Nanobody design against an anti-sigma-B factor antagonist

The target is the anti-sigma-B factor antagonist of Actinomadura rubteroloni.

Target sequence: MMLTMAAPATDPDPRLDTTMRVAPGDGETMHLAVHGELDLATWAAFRDLLVSVADLWPRVVIDASGLTFCDARGLAALVAGAVRAERRGGRITLAHLRPNVAKVLRLAGLDRRFGLLAQGLRP

Starting nanobody (VHH): EVQLVESGGGLVQTGGSLRLSCTASGSILIFSSMGWYRQVPGTQYELVAGITSDGKTLYEDSVKGRFTISRDNAKNTLYLQMNSLKPEDTGMYYCAGRYRRTGKISWGQGTQVTVSS

Co-folded model of the target and the binder:
């Protein structure tokens, strides 16, 4: 019997994990914690998640303390979510960005859209 | 104000199933979305599953494929079918609905789910 080596899955366990939490005293804000990399492999699933969260909650705060990498596709996912939230009268903000990711957002001109100036950037 | 009352919790062995119900005192069509939450350490609640008024669903990663949220508008009831239960699913489960007009959240009082090994 020949052993078959598994090929990389086309339906992979994503390198991006999320949790969604609310506080009882502030039931209008969804806190979305993100861990991992937002790139070619993960951007589409994250975009779809964020659009769905924006449909459920008027305010979304993305805790990006665990977001270690974000490229142009990752930025596109964030923008798609933000546009959806704005259409529904809501808002998505980013908190606790790591410096490398914050720089990517600033170079793309997205720092004001996500409220980075109103919050100190994490070093 | 619409009241939400959860039921269907209990003690179940690992691998078992439970169906939670959340019955509203009035029409659930006043909610733009409804969801099931479970308490985590501290003062926060983790979203387990959510459903919008147009039927879109959202699941926490750890329950995908095991839990199913649904609702019956005629019975004003939200459901959570919980299959393949694990000890880490143990906790107090709360139903909540977000009012369409105000965005405020109405919370139930919770039902306990305990999964033994």
């Amino acid at each position: 019997m020949m052993l078959t080596m598994a090929a990389p899955a086309t339906d992979p366990d994503p390198r991006l994990d999320t949790t969604m939490r609310v506080a009882p005293g502030d039931g209008e804000t969804m806190h979305l914690a993100v861990h991992g990399e937002l790139d070619l492999a993960t951007w589409a699933a994250f975009r779809d998640l964020l659009v769905s969260v924006a449909d459920l909650w008027p305010r979304v705060v993305i805790d990006a303390s665990g977001l270690t990498f974000c490229d142009a596709r990752g930025l596109a996912a964030l923008v798609a979510g933000a546009v959806r939230a704005e259409r529904r009268g809501g808002r998505i903000t980013l908190a606790h960005l790591r410096p490398n990711v914050a720089k990517v957002l600033r170079l793309a001109g997205l720092d004001r859209r996500f409220g980075l100036l109103a919050q100190g950037l994490r070093p | 104000e619409v009241q939400l009352v959860e039921s269907g919790g209990g003690l179940v062995q690992t691998g078992g199933s439970l169906r939670l119900s959340c019955t509203a005192s009035g029409s659930i069509l006043i909610f733009s979305s409804m969801g099931w939450y479970r308490q985590v350490p501290g003062t926060q609640y983790e979203l387990v599953a959510g459903i919008t008024s147009d039927g879109k669903t959202l699941y926490e990663d750890s329950v995908k494929g095991r839990f199913t949220i649904s609702r019956d508008n005629a019975k004003n009831t939200l459901y959570l079918q919980m299959n393949s239960l694990k000890p880490e699913d143990t906790g107090m489960y709360y139903c909540a609905g977000r009012y369409r007009r105000t965005g405020k959240i109405s919370w139930g009082q919770g039902t306990q789910v305990t999964v033994s090994s």

The site combines a target strand carrying M20, R21 and V22 with a helix carrying V53, D55 and L56, followed by W57 and P58. Binder framework residues Y45 and L47 form backbone hydrogen bonds with the strand, CDR1 and CDR2 meet the helix, and CDR3 lies against W57. Numbering is sequential along each chain and follows no antibody scheme. All structures and changes in binding here are computed; none is measured. Each candidate is built on the template, the best design so far.

Candidate 1. The binder is altered by S33→K, I51→W, Y59→H and I105→K. Its predicted grip is thereby greatly loosened, and no reliable bound arrangement emerges. In the template, S33 rests on target L56 and I105 on target G27 and W57, while I51 and Y59 only graze the surface. Placing lysines against these nonpolar residues may be costly, though no single substitution can be blamed. The starting design remains the template.

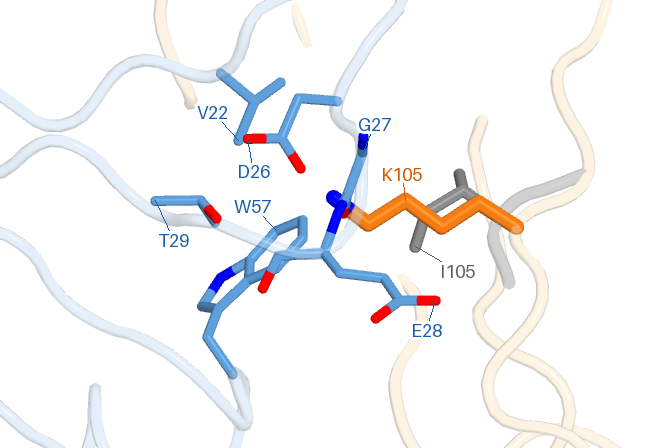
I105→K overlaid on the earlier pose near target G27 and W57, with the old side chain gray, the new one orange and target residues blue. Each close-up shows one of several predicted models, with close polar atoms joined by dashes; some don't hold up in repeat predictions, and the text doesn't count them.

Candidate 2. For the L58→K, Y59→S variant, we'd expect binding to be far weaker than the template's. Binder L58, in CDR2, sits on a hydrophobic patch of target M20, V53 and L56. The variant cannot be placed with confidence, plausibly because lysine would have to bury its charge there. Both substitutions are dropped.

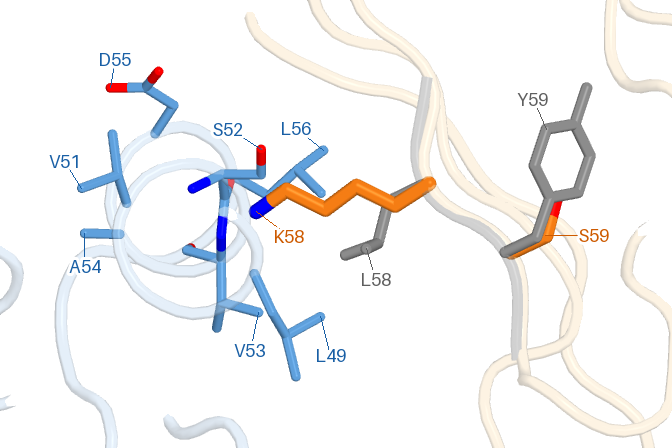
L58→K and Y59→S overlaid on the earlier pose, with target S52, V53 and L56.

Candidate 3. L58→E with R98→W appears highly detrimental to predicted binding, leaving no dependable complex. Glutamate brings a negative charge to the same hydrophobic patch. In CDR3, the template's R98 hydrogen-bonds to the backbone of target L56 and lies against W57 and P58, a reach that rigid tryptophan may not reproduce. The template stands.

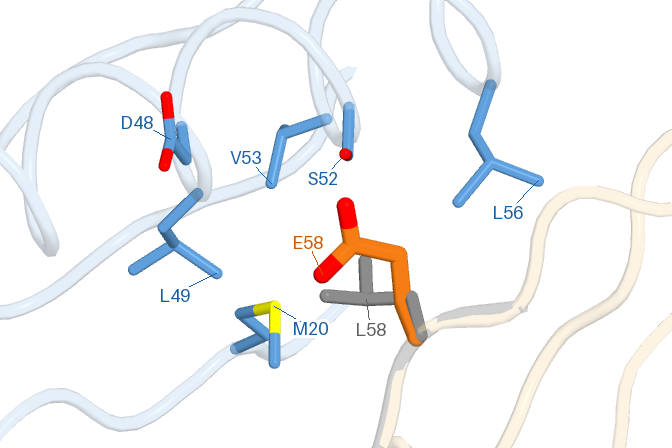
L58→E overlaid on the earlier pose, with target M20, V53 and L56.

Candidate 4. Due to S33→D, K56→E, R98→L and T102→Y, the modelled interaction is severely undermined. Binder K56 forms a salt bridge with target D55, so glutamate there could turn attraction into repulsion. Leucine cannot supply R98's side-chain hydrogen bond, and D33 would put charge beside target L56. T102 only brushes target E28. Without a trustworthy pose these explanations remain inferences, and nothing is kept.

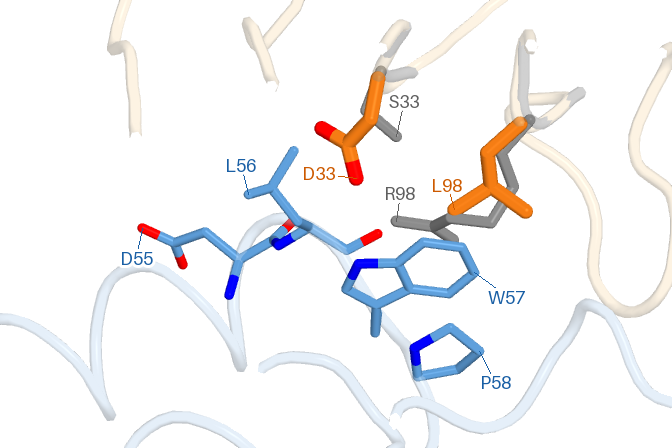
R98→L and S33→D overlaid on the earlier pose, with target D55, L56, W57 and P58.

Candidate 5. As I read the prediction, S33→N with D54→E is a gain for binding. N33 in CDR1 rests on target L56 as serine did, and neither acid at CDR2 position 54 holds a steady contact. Framework Q44 gains packing against target V22, but contacts at the substituted positions do not explain the improvement. This candidate becomes the template.

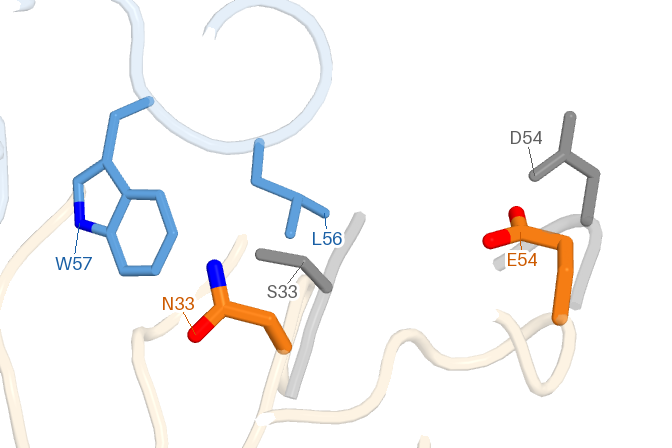
S33→N and D54→E, with target L56 and W57.

Candidate 6. The binder is altered by K56→H and L58→F. Its computed hold is much loosened, with no convincing placement. K56 only skims target S52 and D55 in this template, whereas L58 still sits against M20, V53 and L56. Phenylalanine preserves hydrophobicity, so its broad ring may be a poor fit, although histidine could also contribute. Neither is retained.

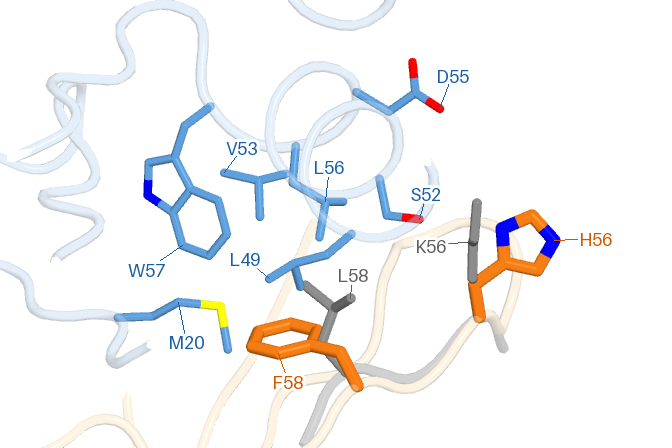
L58→F and K56→H overlaid on the earlier pose, with target M20, V53, D55 and L56.

Candidate 7. For the T102→R, K104→R variant, we'd expect stronger binding than the template's. The two CDR3 arginines make only glancing contact, R102 with target E28 and previously uninvolved position 104 with G27. Their neighbours gain more: binder G103 forms a backbone-to-backbone hydrogen bond with target G27, and I105 adds packing on D26. The extra positive charge may draw CDR3 toward this acidic loop. Both substitutions enter the template.

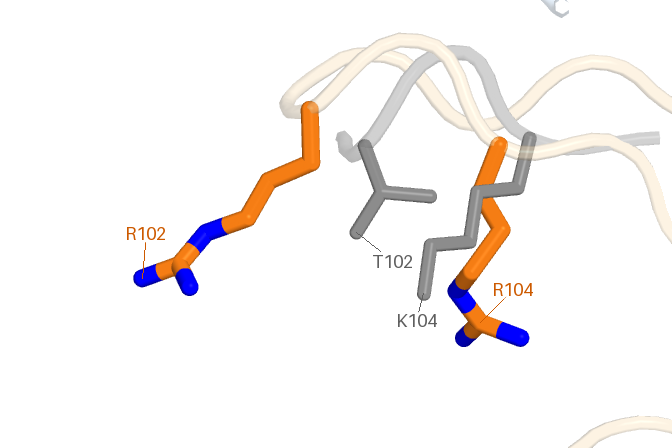
T102→R and K104→R, with no target residue near enough to be drawn.

Candidate 8. Y59→E with R102→M appears inconsequential for predicted binding. Before and after, binder position 59 grazes target M20 and position 102 grazes E28. Such peripheral positions seem to tolerate very different chemistry, which suggests that R102's charge is not essential. The template keeps Y59 and R102.

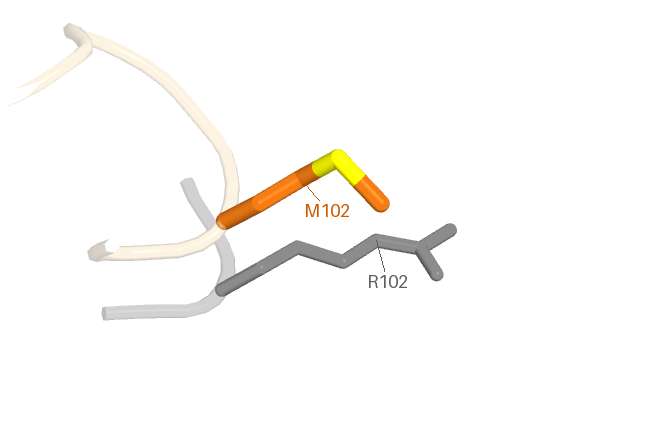
R102→M, with no target residue within drawing range.

Candidate 9. Due to K56→G and T57→F, the computed interaction is undermined. The template's K56 is salt-bridged to target D55, though also near the like-charged R84, and glycine makes no lasting contact. F57 reaches target M5 where threonine had no steady partner, while binder I105 loses target D26. The new packing apparently fails to offset the losses, so the template stays.

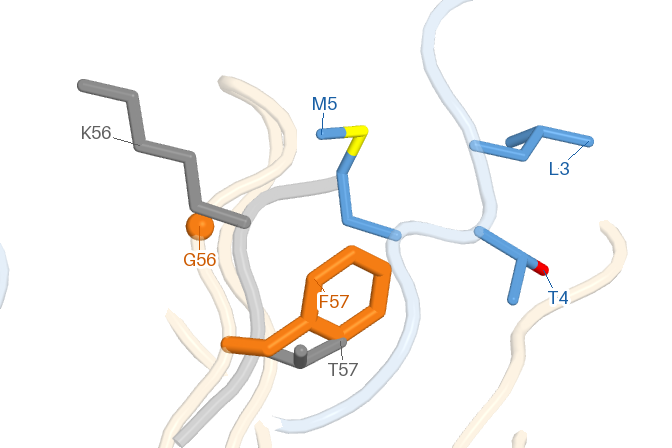
T57→F and K56→G, with the old binder overlaid on the new pose beside target L3, T4 and M5.

Candidate 10. The way I see it, L58→N with R98→D is a large predicted loss for binding. No credible complex results. Asparagine puts a polar amide where leucine covers the hydrophobic patch. In this template R98 touches target G27 and hydrogen-bonds to its backbone; aspartate cannot donate that bond and may be repelled by target D26 and E28. Both are discarded.

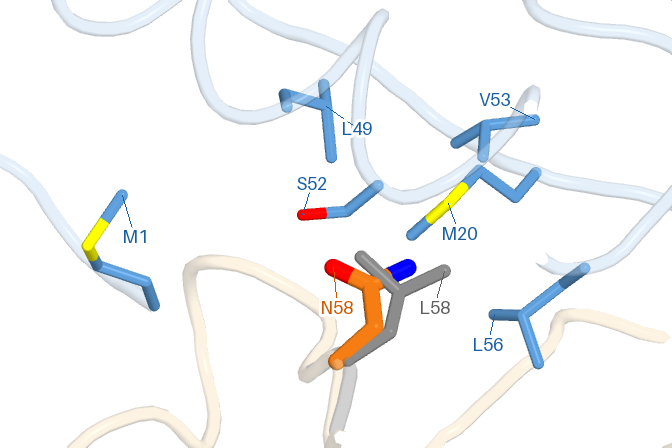
L58→N overlaid on the earlier pose, with target M20, L49, V53 and L56.

Candidate 11. The binder is altered by I51→L, T52→A, R98→F and R104→G. Its grip is predicted to loosen sharply, and its position becomes uncertain. Alanine trims T52, which leans on target L56, and phenylalanine cannot make R98's hydrogen bond to target G27. I51 and R104 have little or no direct contact, though they could influence loop shape. The template is unchanged.

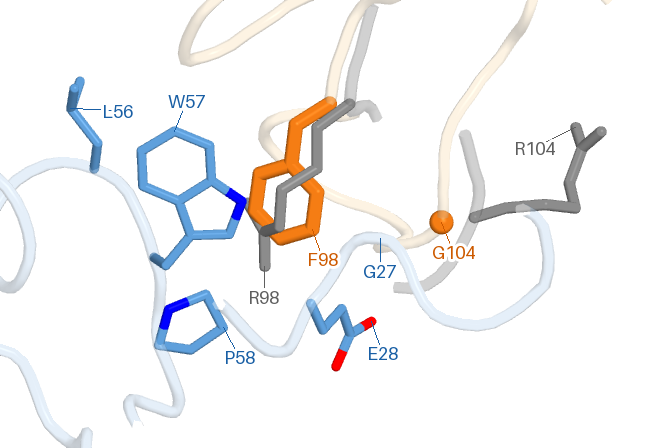
R98→F and R104→G, with target G27, E28, L56 and W57.

Candidate 12. For the L58→Y, R98→F variant, we'd expect binding far below the template's. Aromatic rings replace both the leucine on target M20, V53 and L56 and the arginine bonded to G27. No reliable pose is found, suggesting that added bulk does not compensate for lost fit or hydrogen bonding. The pair is set aside.

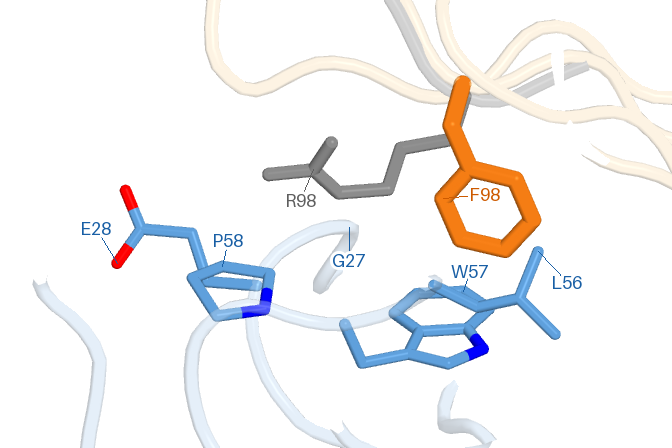
R98→F overlaid on the earlier pose, with target G27, L56, W57 and P58.

Candidate 13. The combination of L58→I, Y59→T, R102→N and G103→K appears strongly detrimental to modelled binding. I58 retains target M20, V53 and L56 and adds L49 and S52, while binder Y37 gains target W57. However, K103 loses glycine's backbone bond to target G27, and T59 and N102 give up light contacts. Packing also disappears between binder E46, R98 and I105 and target R21, G27 and D26, respectively. A disturbed CDR3 may outweigh the added contacts, and the template is retained.

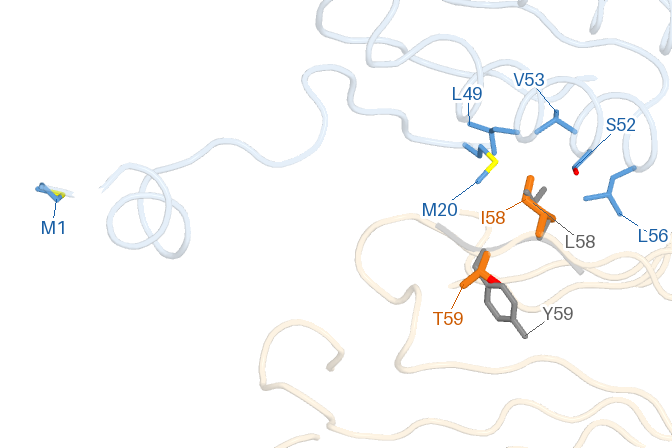
L58→I and Y59→T, with target M20, L49, S52, V53 and L56.

Candidate 14. With R104→K and I105→T, the predicted interaction is essentially undisturbed. The smaller T105 only brushes target G27, where isoleucine lay against D26 and G27, and K104 loses arginine's faint contact. Binder G103 trades its hydrogen bond to G27 for one to target E28, against which R102 now settles. These shifts seem to cancel, and neither substitution is adopted here.

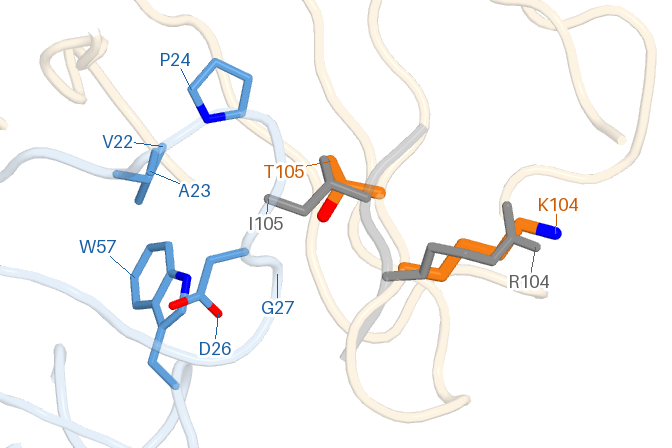
I105→T and R104→K, with target P24, D26, G27 and W57.

Candidate 15. By my reading, N33→P, Y59→Q, R98→F and G103→D together are a heavy loss for computed binding. In the template, N33 hydrogen-bonds to the backbone of target L56, R98 and G103 bond to that of G27, and Y59 is peripheral. Proline and phenylalanine lack side-chain donors, and aspartate would face an acidic loop. With no secure pose, these possible causes cannot be separated. None is carried forward.

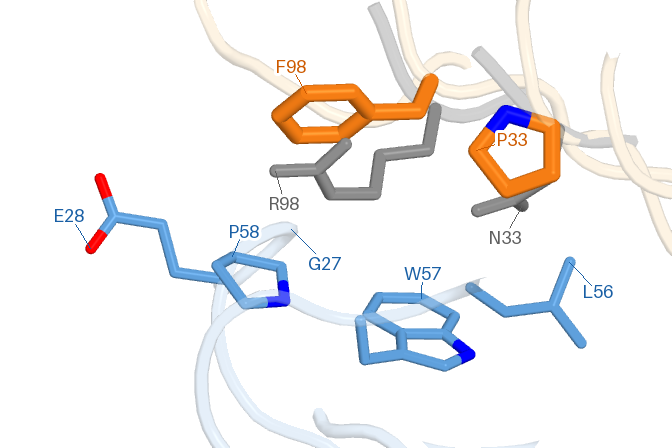
R98→F and N33→P overlaid on the earlier pose, with target G27, E28, L56 and W57.

Candidate 16. The binder is altered by I30→V, S32→A, N33→S and I105→T. Its predicted grip is thereby tightened. CDR1 positions 30 and 32 still make no steady contact, and S33 preserves the bond to target L56's backbone. T105 rests on target W57 in place of D26 and G27. Binder Y37 gains packing and a hydrogen bond with W57, and T52 meets target D55, while Q44 leaves V22 and R98 leaves G27. Closer engagement of W57 may explain the gain, but I105→T also belongs to the neutral candidate 14 and cannot take the credit alone. All four are kept.

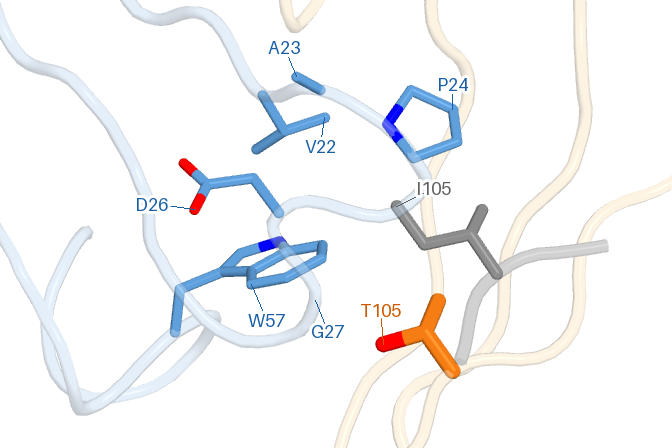
I105→T, with target V22, D26, G27 and W57.

Candidate 16 is the best design overall, with a confidently modelled interface and far better predicted binding than the start. It carries I30→V, S32→A, D54→E, T102→R, K104→R and I105→T, with serine restored at position 33.

Final sequence: EVQLVESGGGLVQTGGSLRLSCTASGSILVFASMGWYRQVPGTQYELVAGITSEGKTLYEDSVKGRFTISRDNAKNTLYLQMNSLKPEDTGMYYCAGRYRRRGRTSWGQGTQVTVSS

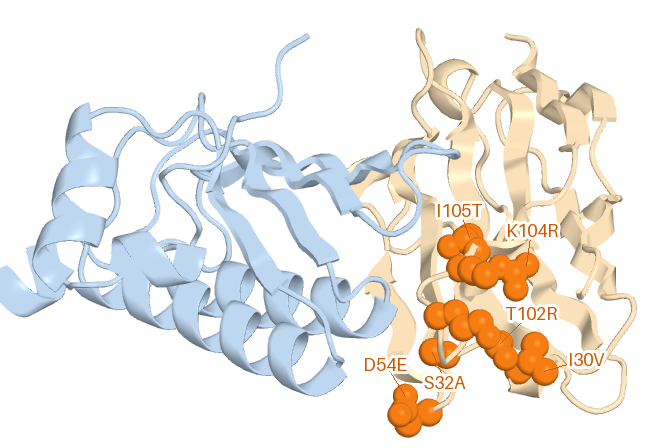
The final complex, with the target pale blue, the binder pale orange and side chains that differ from the start as orange spheres.

The predictions favor a binder whose framework pairs with the target strand, Y45 with V22 and L47 with M20. Aromatic Y37 and W107 cover target V22, with Y37 also bonding to W57, while V40, Q44 and E46 pack around target R21. These framework roles rest on contacts alone, since none of the positions is varied.

Along the helix, the favored binder has leucine at 58 against target L49, V53 and L56, lysine at 56 opposite D55, and a small, neutral hydrogen-bonding residue, serine or asparagine, at 33. Binder E54 adds a salt bridge to target R88 in the final model. In CDR3, the predictions favor arginine at 98 to reach the target backbone, glycine at 103, and threonine or isoleucine at 105, while positions 102 and 104 seem more permissive.

The substitutions to avoid are those that replace binder L58 or R98, even with other large side chains, remove K56 or G103, or put charge or proline at 33. Every such candidate is predicted to bind more weakly, although each carries other substitutions that may share the blame.